Reading an antibody interface on a DUF1825 domain-containing protein

The surface covered on this target, a DUF1825 domain-containing protein, is built mostly from helices, with leucine, isoleucine, methionine and phenylalanine side chains lying among polar groups. The binder is an antibody Fv. The structures and outcomes here all come from computation, and no affinity has been measured.

Target sequence: MSFFQSELVRGDIQEMIELQQFCFRSAMNFVLLNDERKLDYIDKLELLIEKQKLFHFRIKLSEDPEAKSVLESMKQGIVMLGATPDMTIEEMFDELLEKVVVMRQQLEAKG

Starting design: VH: EVQLVESGGGLVQPGGSLRLSCAASGFTFLLFFSTWVRQAPGKGLEWVSVISNLGGTDYADSVKGRFTISRHNSKNTLFLQMNSLRAEDTAVYYCARGSFLLGAPVWGQGTTVTVSS VL: DIQMTQSPSSLSASVGDRVTITCRASQSIGFMLNWYQQKPGKAPKLLIFAASARMTGAPSRFSGSGSGTDFTLTISSLQPEDFATYYCQQNLIFPRSTFGQGTKLEIK

Predicted structure:
């Protein structure tokens, strides 16, 4: 019954972990990447942000008390780390997706 | 090799100030947060401050009002301004960077701050 | 604040032993738990993130498990280079990402 112990949720977590690991390795070496690999990084980063947004939505819809407690802690962290004191988790992900759009446009304009 | 490099540590008297910097080579700041973590001699790790890519900041209670974290995105540099230093601020200060789910997988080598008469 | 409590605070073991270290959070942190290894004079090195995912390059003898409040780091067959201090850290999106007090693993 625990949200975090369900096979579907753990599968989603594993996918996000793999994407995040790829994105972090690529970000560490970004200057060395050719344009194709930079675009691939940007594509994977966008996918990662979208999956995190979807996962947050699943937590939000869960009736599991543990999931609700974790959601409240995430909200507190986002408020403290966001650009404005009223930023929601959804707004934070949308801001990040907008930054990815700008990155893609800048890279494509060079090429 | 991607590396975080801290600088600015040293010996300072109580009440003094220091400014630590952390420069990164070889990656961009997009979508990551940056942190300072310290370790007093013989003690465990203590989270000091965090700044997000969106500009939000937070501080440990023990340093609030005395320390200021900032970053210069165009120069890929993180700063920690430390004022009103106390003996208990003596520690190795590490900068670290990570994401929401990874925490801090990249750390610098540390810079030592000694606050002593 | 979320308090992280490690057990034991120190542990003596021999090369080849199976070792377990536990970490307990004062409230649920889901899967948002990291394990670090630190050798004297060195920066901490992230081994395990998201409770159970090994960092690229981390030896397969290290494994993490747990969710919610109770987490375990296991070293399946201890090697000489594994003698170090191990820290857990909660990394839930929260203003204060806190560390456990550490577990020092020593040669017996």

Numbering runs sequentially along each chain, without an antibody numbering scheme. Binder residues are marked heavy or light, and unmarked residues belong to the target. Each trial mutates the incumbent, the best design so far.

Trial 1 combines heavy G56I and light P95L. Heavy Gly56, in CDR-H2, makes a backbone-to-backbone hydrogen bond with Leu81, and light Pro95, in CDR-L3, rests on Met80. The binder bearing this pair is predicted to underperform the incumbent by far. It has no reliable pose. A branched residue may distort the backbone at heavy 56, but the mutations cannot be judged separately.

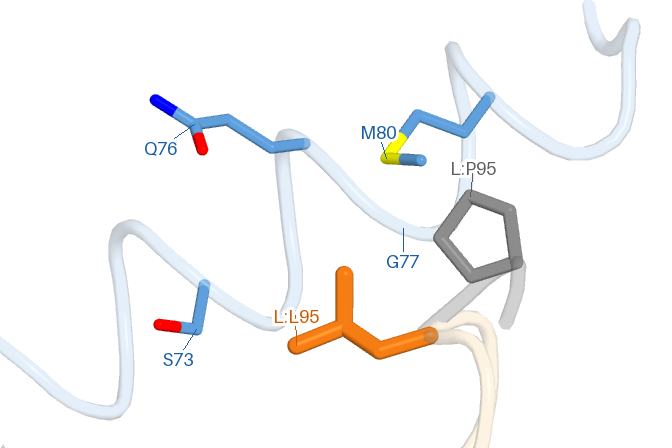
Light P95L near Gly77 and Met80, with the old side chain gray, the new one orange and target residues blue. The close-ups each come from a single predicted structure, whose polar contacts are dashed; the text counts only contacts that most of the models share.

Trial 2 makes heavy L101D, light I93A and light F94D. Heavy Leu101, in CDR-H3, lies against Met16 and Gln20, while the light residues graze the helix around Gly77. The set greatly weakens predicted affinity. No dependable pose emerges, though burying carboxylates in place of hydrophobic groups would plausibly be costly.

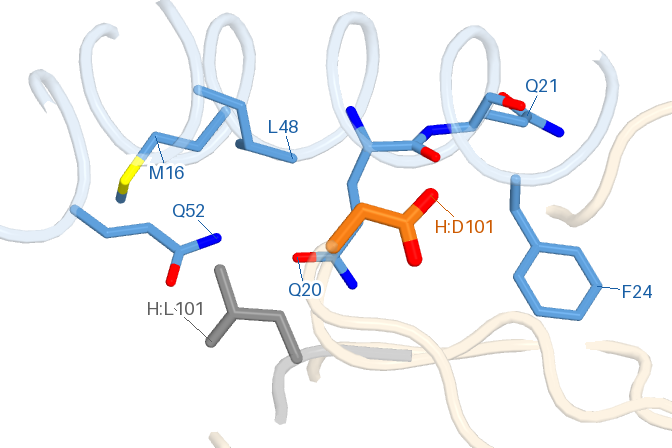
Heavy L101D, laid onto the earlier pose, near Met16, Gln20 and Phe24.

Trial 3 makes heavy L31F, heavy S99P and light G30F. Heavy Leu31, in CDR-H1, contacts Leu45, Ile49 and Leu96. Heavy Ser99 hydrogen-bonds to Gln20, and light Gly30, in CDR-L1, brushes Phe4 and Val70. The computed annotation is strongly affinity-reducing. The new contacts are uncertain. Proline removes a hydroxyl and constrains CDR-H3, which may contribute.

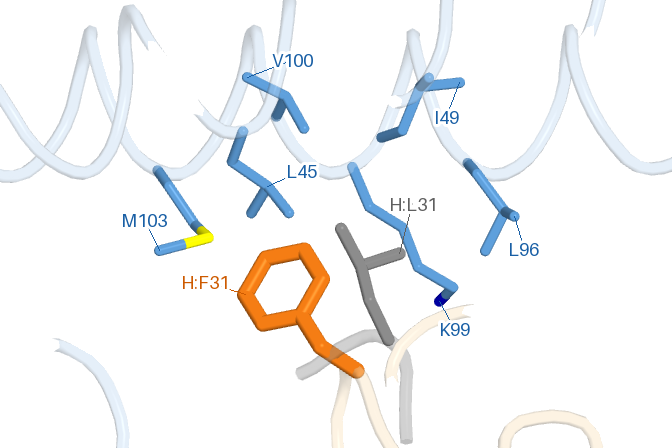
Heavy L31F, laid onto the earlier pose, near Leu45, Ile49 and Leu96.

Trial 4 joins heavy G56I, heavy G98S and light G30H. Of these glycines, the first bonds to Leu81, the second has no lasting target contact, and the third skims Phe4 and Val70. The variant's modelled engagement with the target likely fades, and its placement is unresolved. Glycine allows backbone angles that other residues resist, so loop strain is one possible cause.

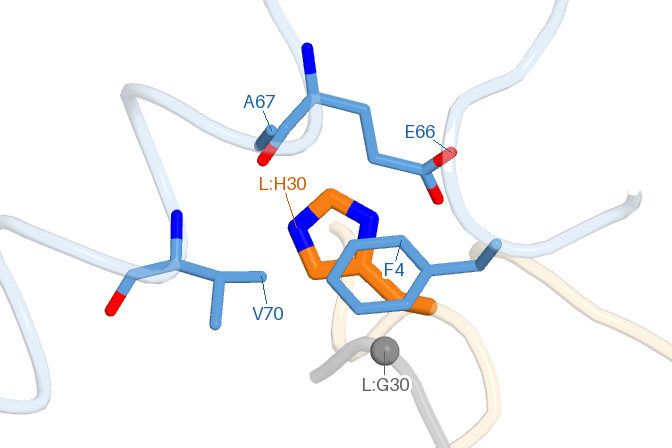
Light G30H, laid onto the earlier pose, near Phe4, Glu66 and Val70.

Trial 5 pairs heavy F32Y with heavy G56N. Heavy Phe32 sits against Phe24, and heavy Gly56 bonds to the Leu81 backbone. The binder bearing both is predicted to fall far short of the incumbent. Without a trustworthy pose, we can only suspect a poorly accommodated hydroxyl or a disturbed CDR-H2 turn.

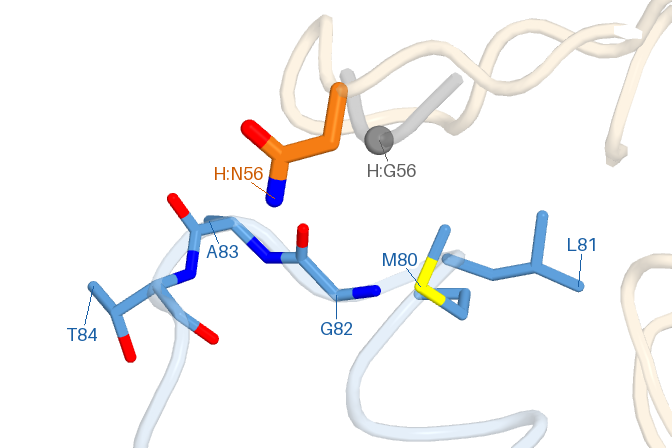
Heavy G56N, laid onto the earlier pose, near Met80, Leu81 and Gly82.

Trial 6 makes heavy F27I, L31Y and S52T. Heavy Phe27 covers Ala27 and Met28, heavy Leu31 meets the Leu45 patch, and heavy Ser52 both touches Leu81 and hydrogen-bonds to its backbone. Together the mutations sharply weaken predicted affinity. The complex is unresolved, so any of three reshaped contacts could be responsible.

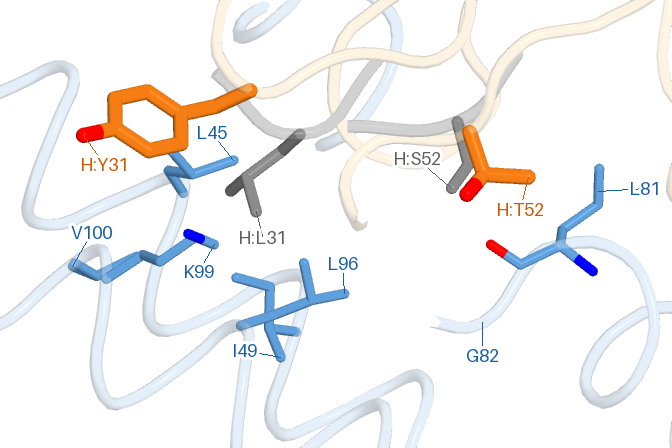
Heavy L31Y and S52T, laid onto the earlier pose, with Leu45, Ile49 and Leu81.

Trial 7 makes heavy S52N, heavy T57N and light F94Y. Heavy Ser52 bonds to Leu81, heavy Thr57 grazes Met80, and light Phe94 just reaches Gln76 and Gly77. The prediction marks this set as strongly affinity-reducing, with no reliable pose. The longer asparagine may be unable to reproduce serine's hydrogen bond.

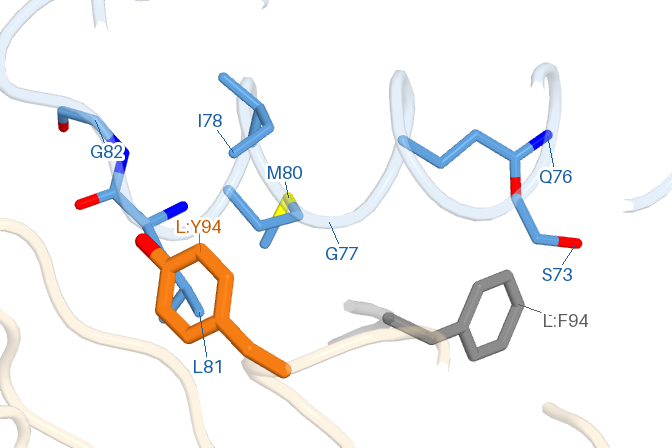
Light F94Y, laid onto the earlier pose, near Gln76, Gly77 and Leu81.

Trial 8 combines light F31Y and I93G. Light Phe31 nestles among Phe4, Ile13 and Phe55, while light Ile93 brushes Ser73 and Gly77. Modelled engagement likely fades a great deal. The contacts cannot be read, but a hydroxyl may suit that nonpolar cluster poorly, and glycine may loosen CDR-L3.

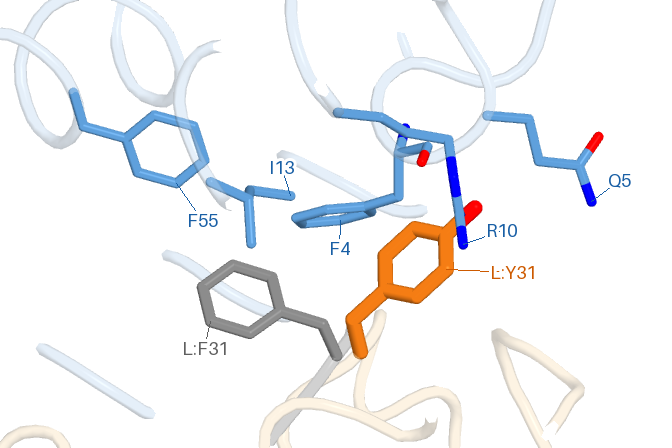
Light F31Y, laid onto the earlier pose, near Phe4, Ile13 and Phe55.

Trial 9 makes light G30Q, F31H and F49A. The first two positions face the Phe4 region, and light Phe49, a framework residue, lies on Ile17 and Gln21. This binder is predicted to underperform the incumbent by a wide margin. It has no settled placement, perhaps because hydrophobic packing is reduced at two sites at once.

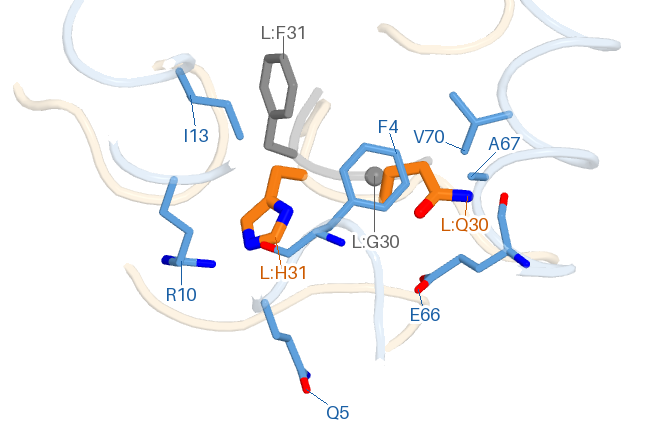
Light F31H and G30Q, laid onto the earlier pose, near Phe4, Ile13 and Val70.

Trial 10 pairs heavy G56T with light A53V. Heavy Gly56 bonds to Leu81, and light Ala53, in CDR-L2, touches Ile17. The pair greatly weakens expected affinity and leaves the pose uncertain. Isoleucine, asparagine and threonine at heavy 56 have now all accompanied losses, which suggests a need for glycine without isolating it.

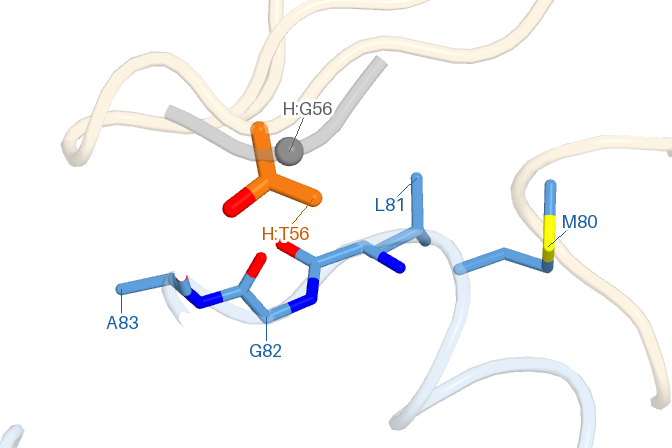
Heavy G56T, laid onto the earlier pose, near Leu81, Gly82 and Ala83.

Trial 11 combines heavy D58N and light G30F. Both original residues make only glancing contact, heavy Asp58 with Met80 and light Gly30 with Phe4 and Val70. The computed annotation is strongly affinity-reducing. There is no dependable pose, and the old contacts do not explain so large a loss.

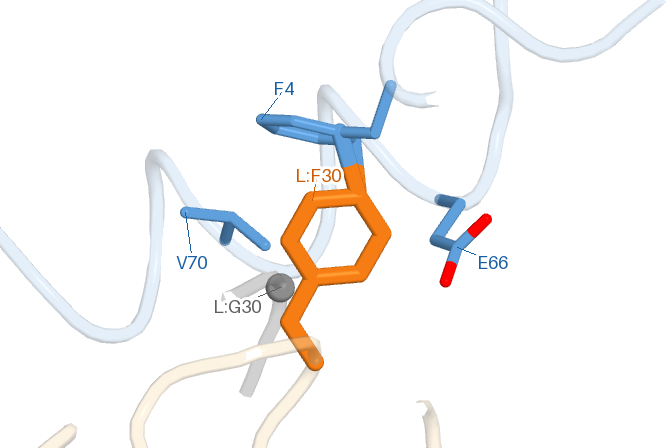
Light G30F beside Phe4, Glu66 and Val70.

Trial 12 makes light Q27Y, A53V and R54S. Light Gln27 hydrogen-bonds to Ser73, light Ala53 meets Ile17, and the backbone of light Arg54 bonds to Gln21. Predicted engagement likely falls steeply. With the structure unresolved, a lost Ser73 bond and crowding at Ile17 are only candidate explanations.

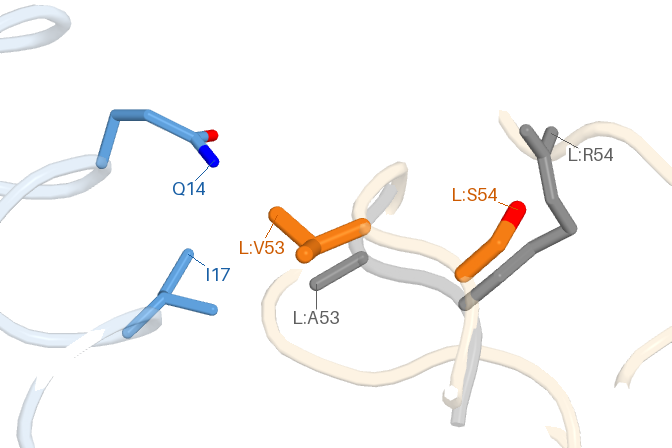
Light A53V and R54S, laid onto the earlier pose, near Gln14 and Ile17.

Trial 13 makes light F31H, I93T and F94W. Light Phe31 occupies the Phe4 cluster, and the other two skim the helix around Gly77. The binder bearing them is predicted to trail the incumbent badly, and it cannot be placed reliably. Both tyrosine and histidine at light 31 accompany losses, consistent with a preference for a nonpolar ring.

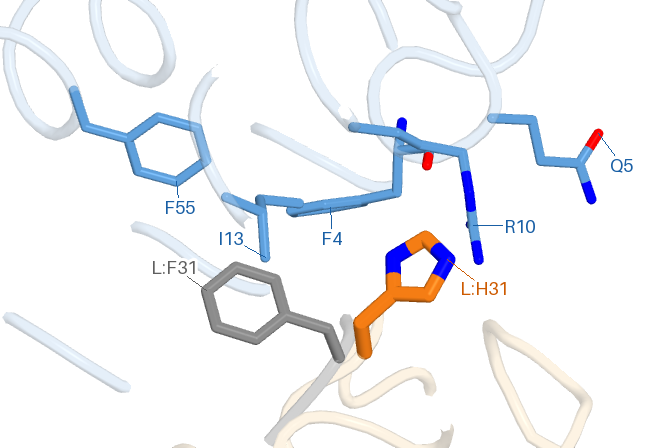
Light F31H, laid onto the earlier pose, near Phe4, Ile13 and Phe55.

Trial 14 makes light G30S, T56S and P95D. Light Gly30 grazes Phe4 and Val70, light Thr56 hydrogen-bonds to Arg25, and light Pro95 rests on Met80. The set greatly weakens predicted affinity, so the starting design remains the incumbent. The new contacts are unknown, though a charge beside Met80 is a plausible liability.

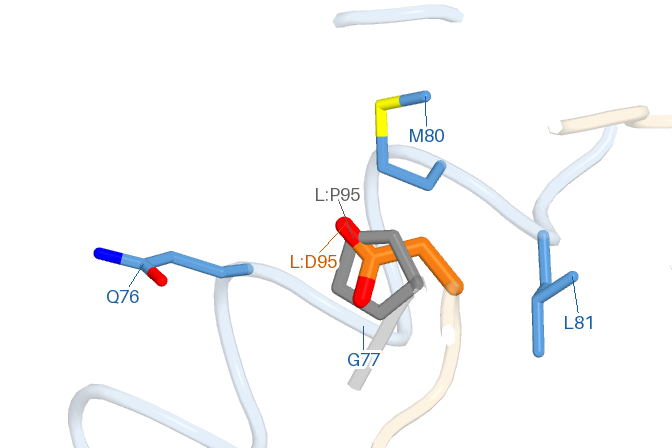
Light P95D, laid onto the earlier pose, near Gly77, Met80 and Leu81.

Trial 15 makes heavy T28F, T57I and P105W. Heavy Thr28 contacts Phe30, heavy Thr57 grazes Met80, and heavy Pro105, in CDR-H3, lies on Phe24. The computed annotation is affinity-enhancing, and all three mutations pass into the new incumbent.

Heavy Phe28 now rests on Ala27, heavy Ile57 still only grazes Met80, and heavy Trp105 has no persistent target contact. Elsewhere, heavy Glu1 gains a backbone-to-backbone bond with Met28, heavy Phe29 reaches Met103, and heavy Leu102 reaches Met16. Heavy Leu31 loses Ile49, while Gln20 loses its bond to heavy Ser99 and its packing with heavy Leu101. Such scattered changes suggest that the heavy loops resettle, and no single mutation can take the credit.

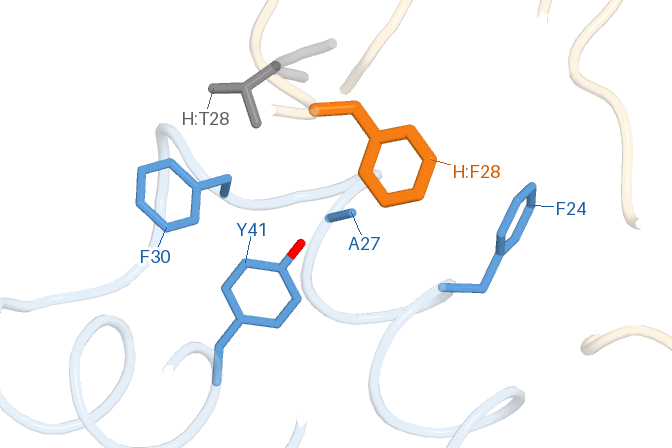
Heavy T28F near Phe24, Ala27, Phe30 and Tyr41.

Trial 16 makes heavy F28N, heavy F29Y and light P95L. In the incumbent, heavy Phe28 touches Ala27, heavy Phe29 touches Met103, and light Pro95 lies across Gly77, Met80 and Leu81. The variant's modelled engagement likely intensifies, and it becomes the incumbent with all three mutations.

Heavy Asn28 bonds backbone to backbone with Ala27, lies against Phe30 and Tyr41, and hydrogen-bonds to Tyr41. Heavy Tyr29 has no lasting contact, and light Leu95 covers Met80 and Leu81. Heavy Gly26 gains a backbone bond with Phe30, heavy Phe27 gains packing with Met28, and heavy Leu31 with Leu45. The heavy Glu1 bond disappears, as does the contact of heavy Leu54 with Gly82. A better-seated CDR-H1 may explain the gain. Light P95L also appears in trial 1, a reminder that a losing combination does not condemn each member.

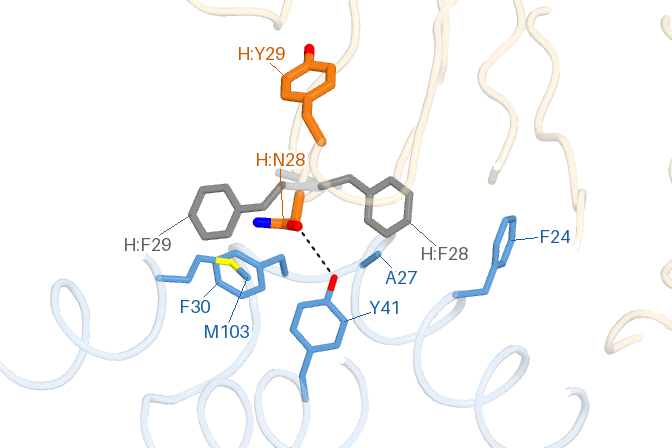
Heavy F28N and F29Y near Ala27, Phe30, Tyr41 and Met103.

Trial 17 pairs heavy L31F with light R54L. Heavy Leu31 touches Leu45, and light Arg54 bonds to Gln21 through its backbone. The binder bearing both is predicted to outperform the incumbent, and both are carried forward.

Heavy Phe31 keeps the Leu45 contact, and light Leu54 keeps the bond, which needs no arginine side chain. At Gln52, heavy Leu102 gains packing while heavy Leu101 loses a backbone hydrogen bond. The ring may fill the Leu45 patch better, but the contacts do not clearly explain the gain. Heavy L31F also belongs to the losing set of trial 3, so its companions or its background evidently matter.

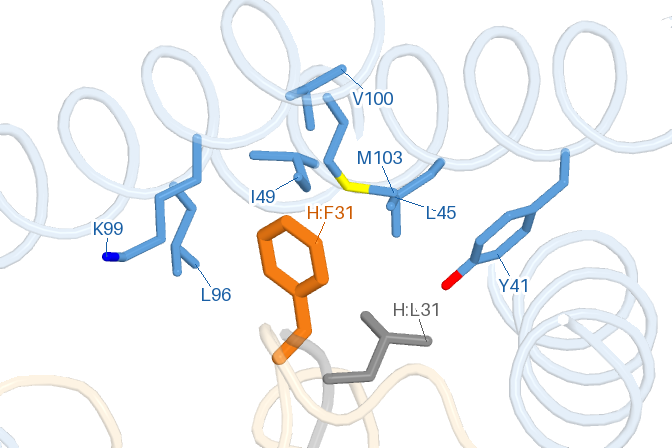
Heavy L31F near Leu45, Ile49, Leu96 and Met103.

Trial 18 makes heavy L101Y, light G30F and light F94P. Heavy Leu101 now lies against Leu48, Ile49 and Gln52, with its backbone bonded to Gln20. Light Gly30 brushes Phe4 and Val70, and light Phe94 rests on Leu81. The set greatly weakens predicted affinity, and the incumbent stays.

Heavy Tyr101 contacts Gln52, Phe55, Met74 and Phe93, and light Phe30 spreads over Phe4, Ile59, Glu66, Ala67 and Val70. Light Pro94 makes no steady contact, and heavy Leu102 loses Gln52. The new rings may find their partners at the expense of the overall fit, or proline may reshape CDR-L3. New contacts alone do not guarantee a better design.

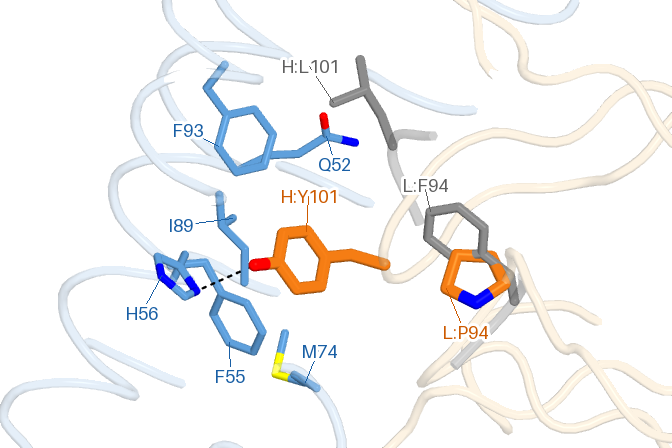
Heavy L101Y and light F94P, with the old binder laid onto the new pose, near Gln52, Phe55, Met74 and Phe93.

The best design overall comes from trial 17 and is predicted to be far better than the start. Relative to the start, it carries heavy T28N, F29Y, L31F, T57I and P105W, with light R54L and P95L.

Final design: VH: EVQLVESGGGLVQPGGSLRLSCAASGFNYLFFFSTWVRQAPGKGLEWVSVISNLGGIDYADSVKGRFTISRHNSKNTLFLQMNSLRAEDTAVYYCARGSFLLGAWVWGQGTTVTVSS VL: DIQMTQSPSSLSASVGDRVTITCRASQSIGFMLNWYQQKPGKAPKLLIFAASALMTGAPSRFSGSGSGTDFTLTISSLQPEDFATYYCQQNLIFLRSTFGQGTKLEIK

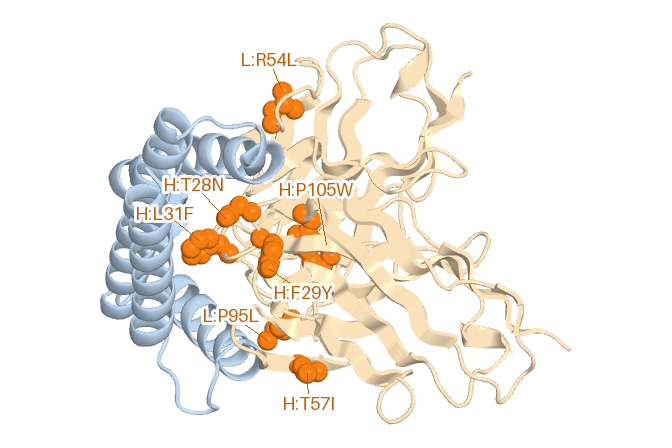
The whole final complex, with the target pale blue, the binder pale orange and side chains that differ from the start as orange spheres.

What does this target want from a binder? The predictions favor hydrophobic side chains spread across its helices. In the confidently modelled final complex, heavy Phe100 meets Leu81, Met92 and Leu96, heavy Leu101 meets Leu48 and Ile49, and heavy Leu102 meets Met16 and Ile17. Heavy Phe31 covers Leu45, while heavy Phe32 and heavy Val106 cover Phe24 and Met28. Light Phe31 supplies a nonpolar ring for Phe4, Ile13 and Phe55, light Phe49 and the small light Ala53 share Ile17, and light Leu95 lies on Met80 and Leu81.

The predictions also favor compact polar residues where a partner is within reach: heavy Asn28 for Tyr41, heavy Ser52 for the Leu81 backbone, and heavy Ser99 for Gln20, a bond present again in the final model. Light Gln27 and light Ser28 add bonds to Ser73 and Glu66.

Because every mutation comes with others, the cautions are inferences. The predictions favor keeping glycine at heavy 56 and light 30, and serine at heavy 52 and heavy 99. They disfavor polar rings at light 31, aspartate at light 94 or light 95, and either aspartate or tyrosine in place of heavy Leu101.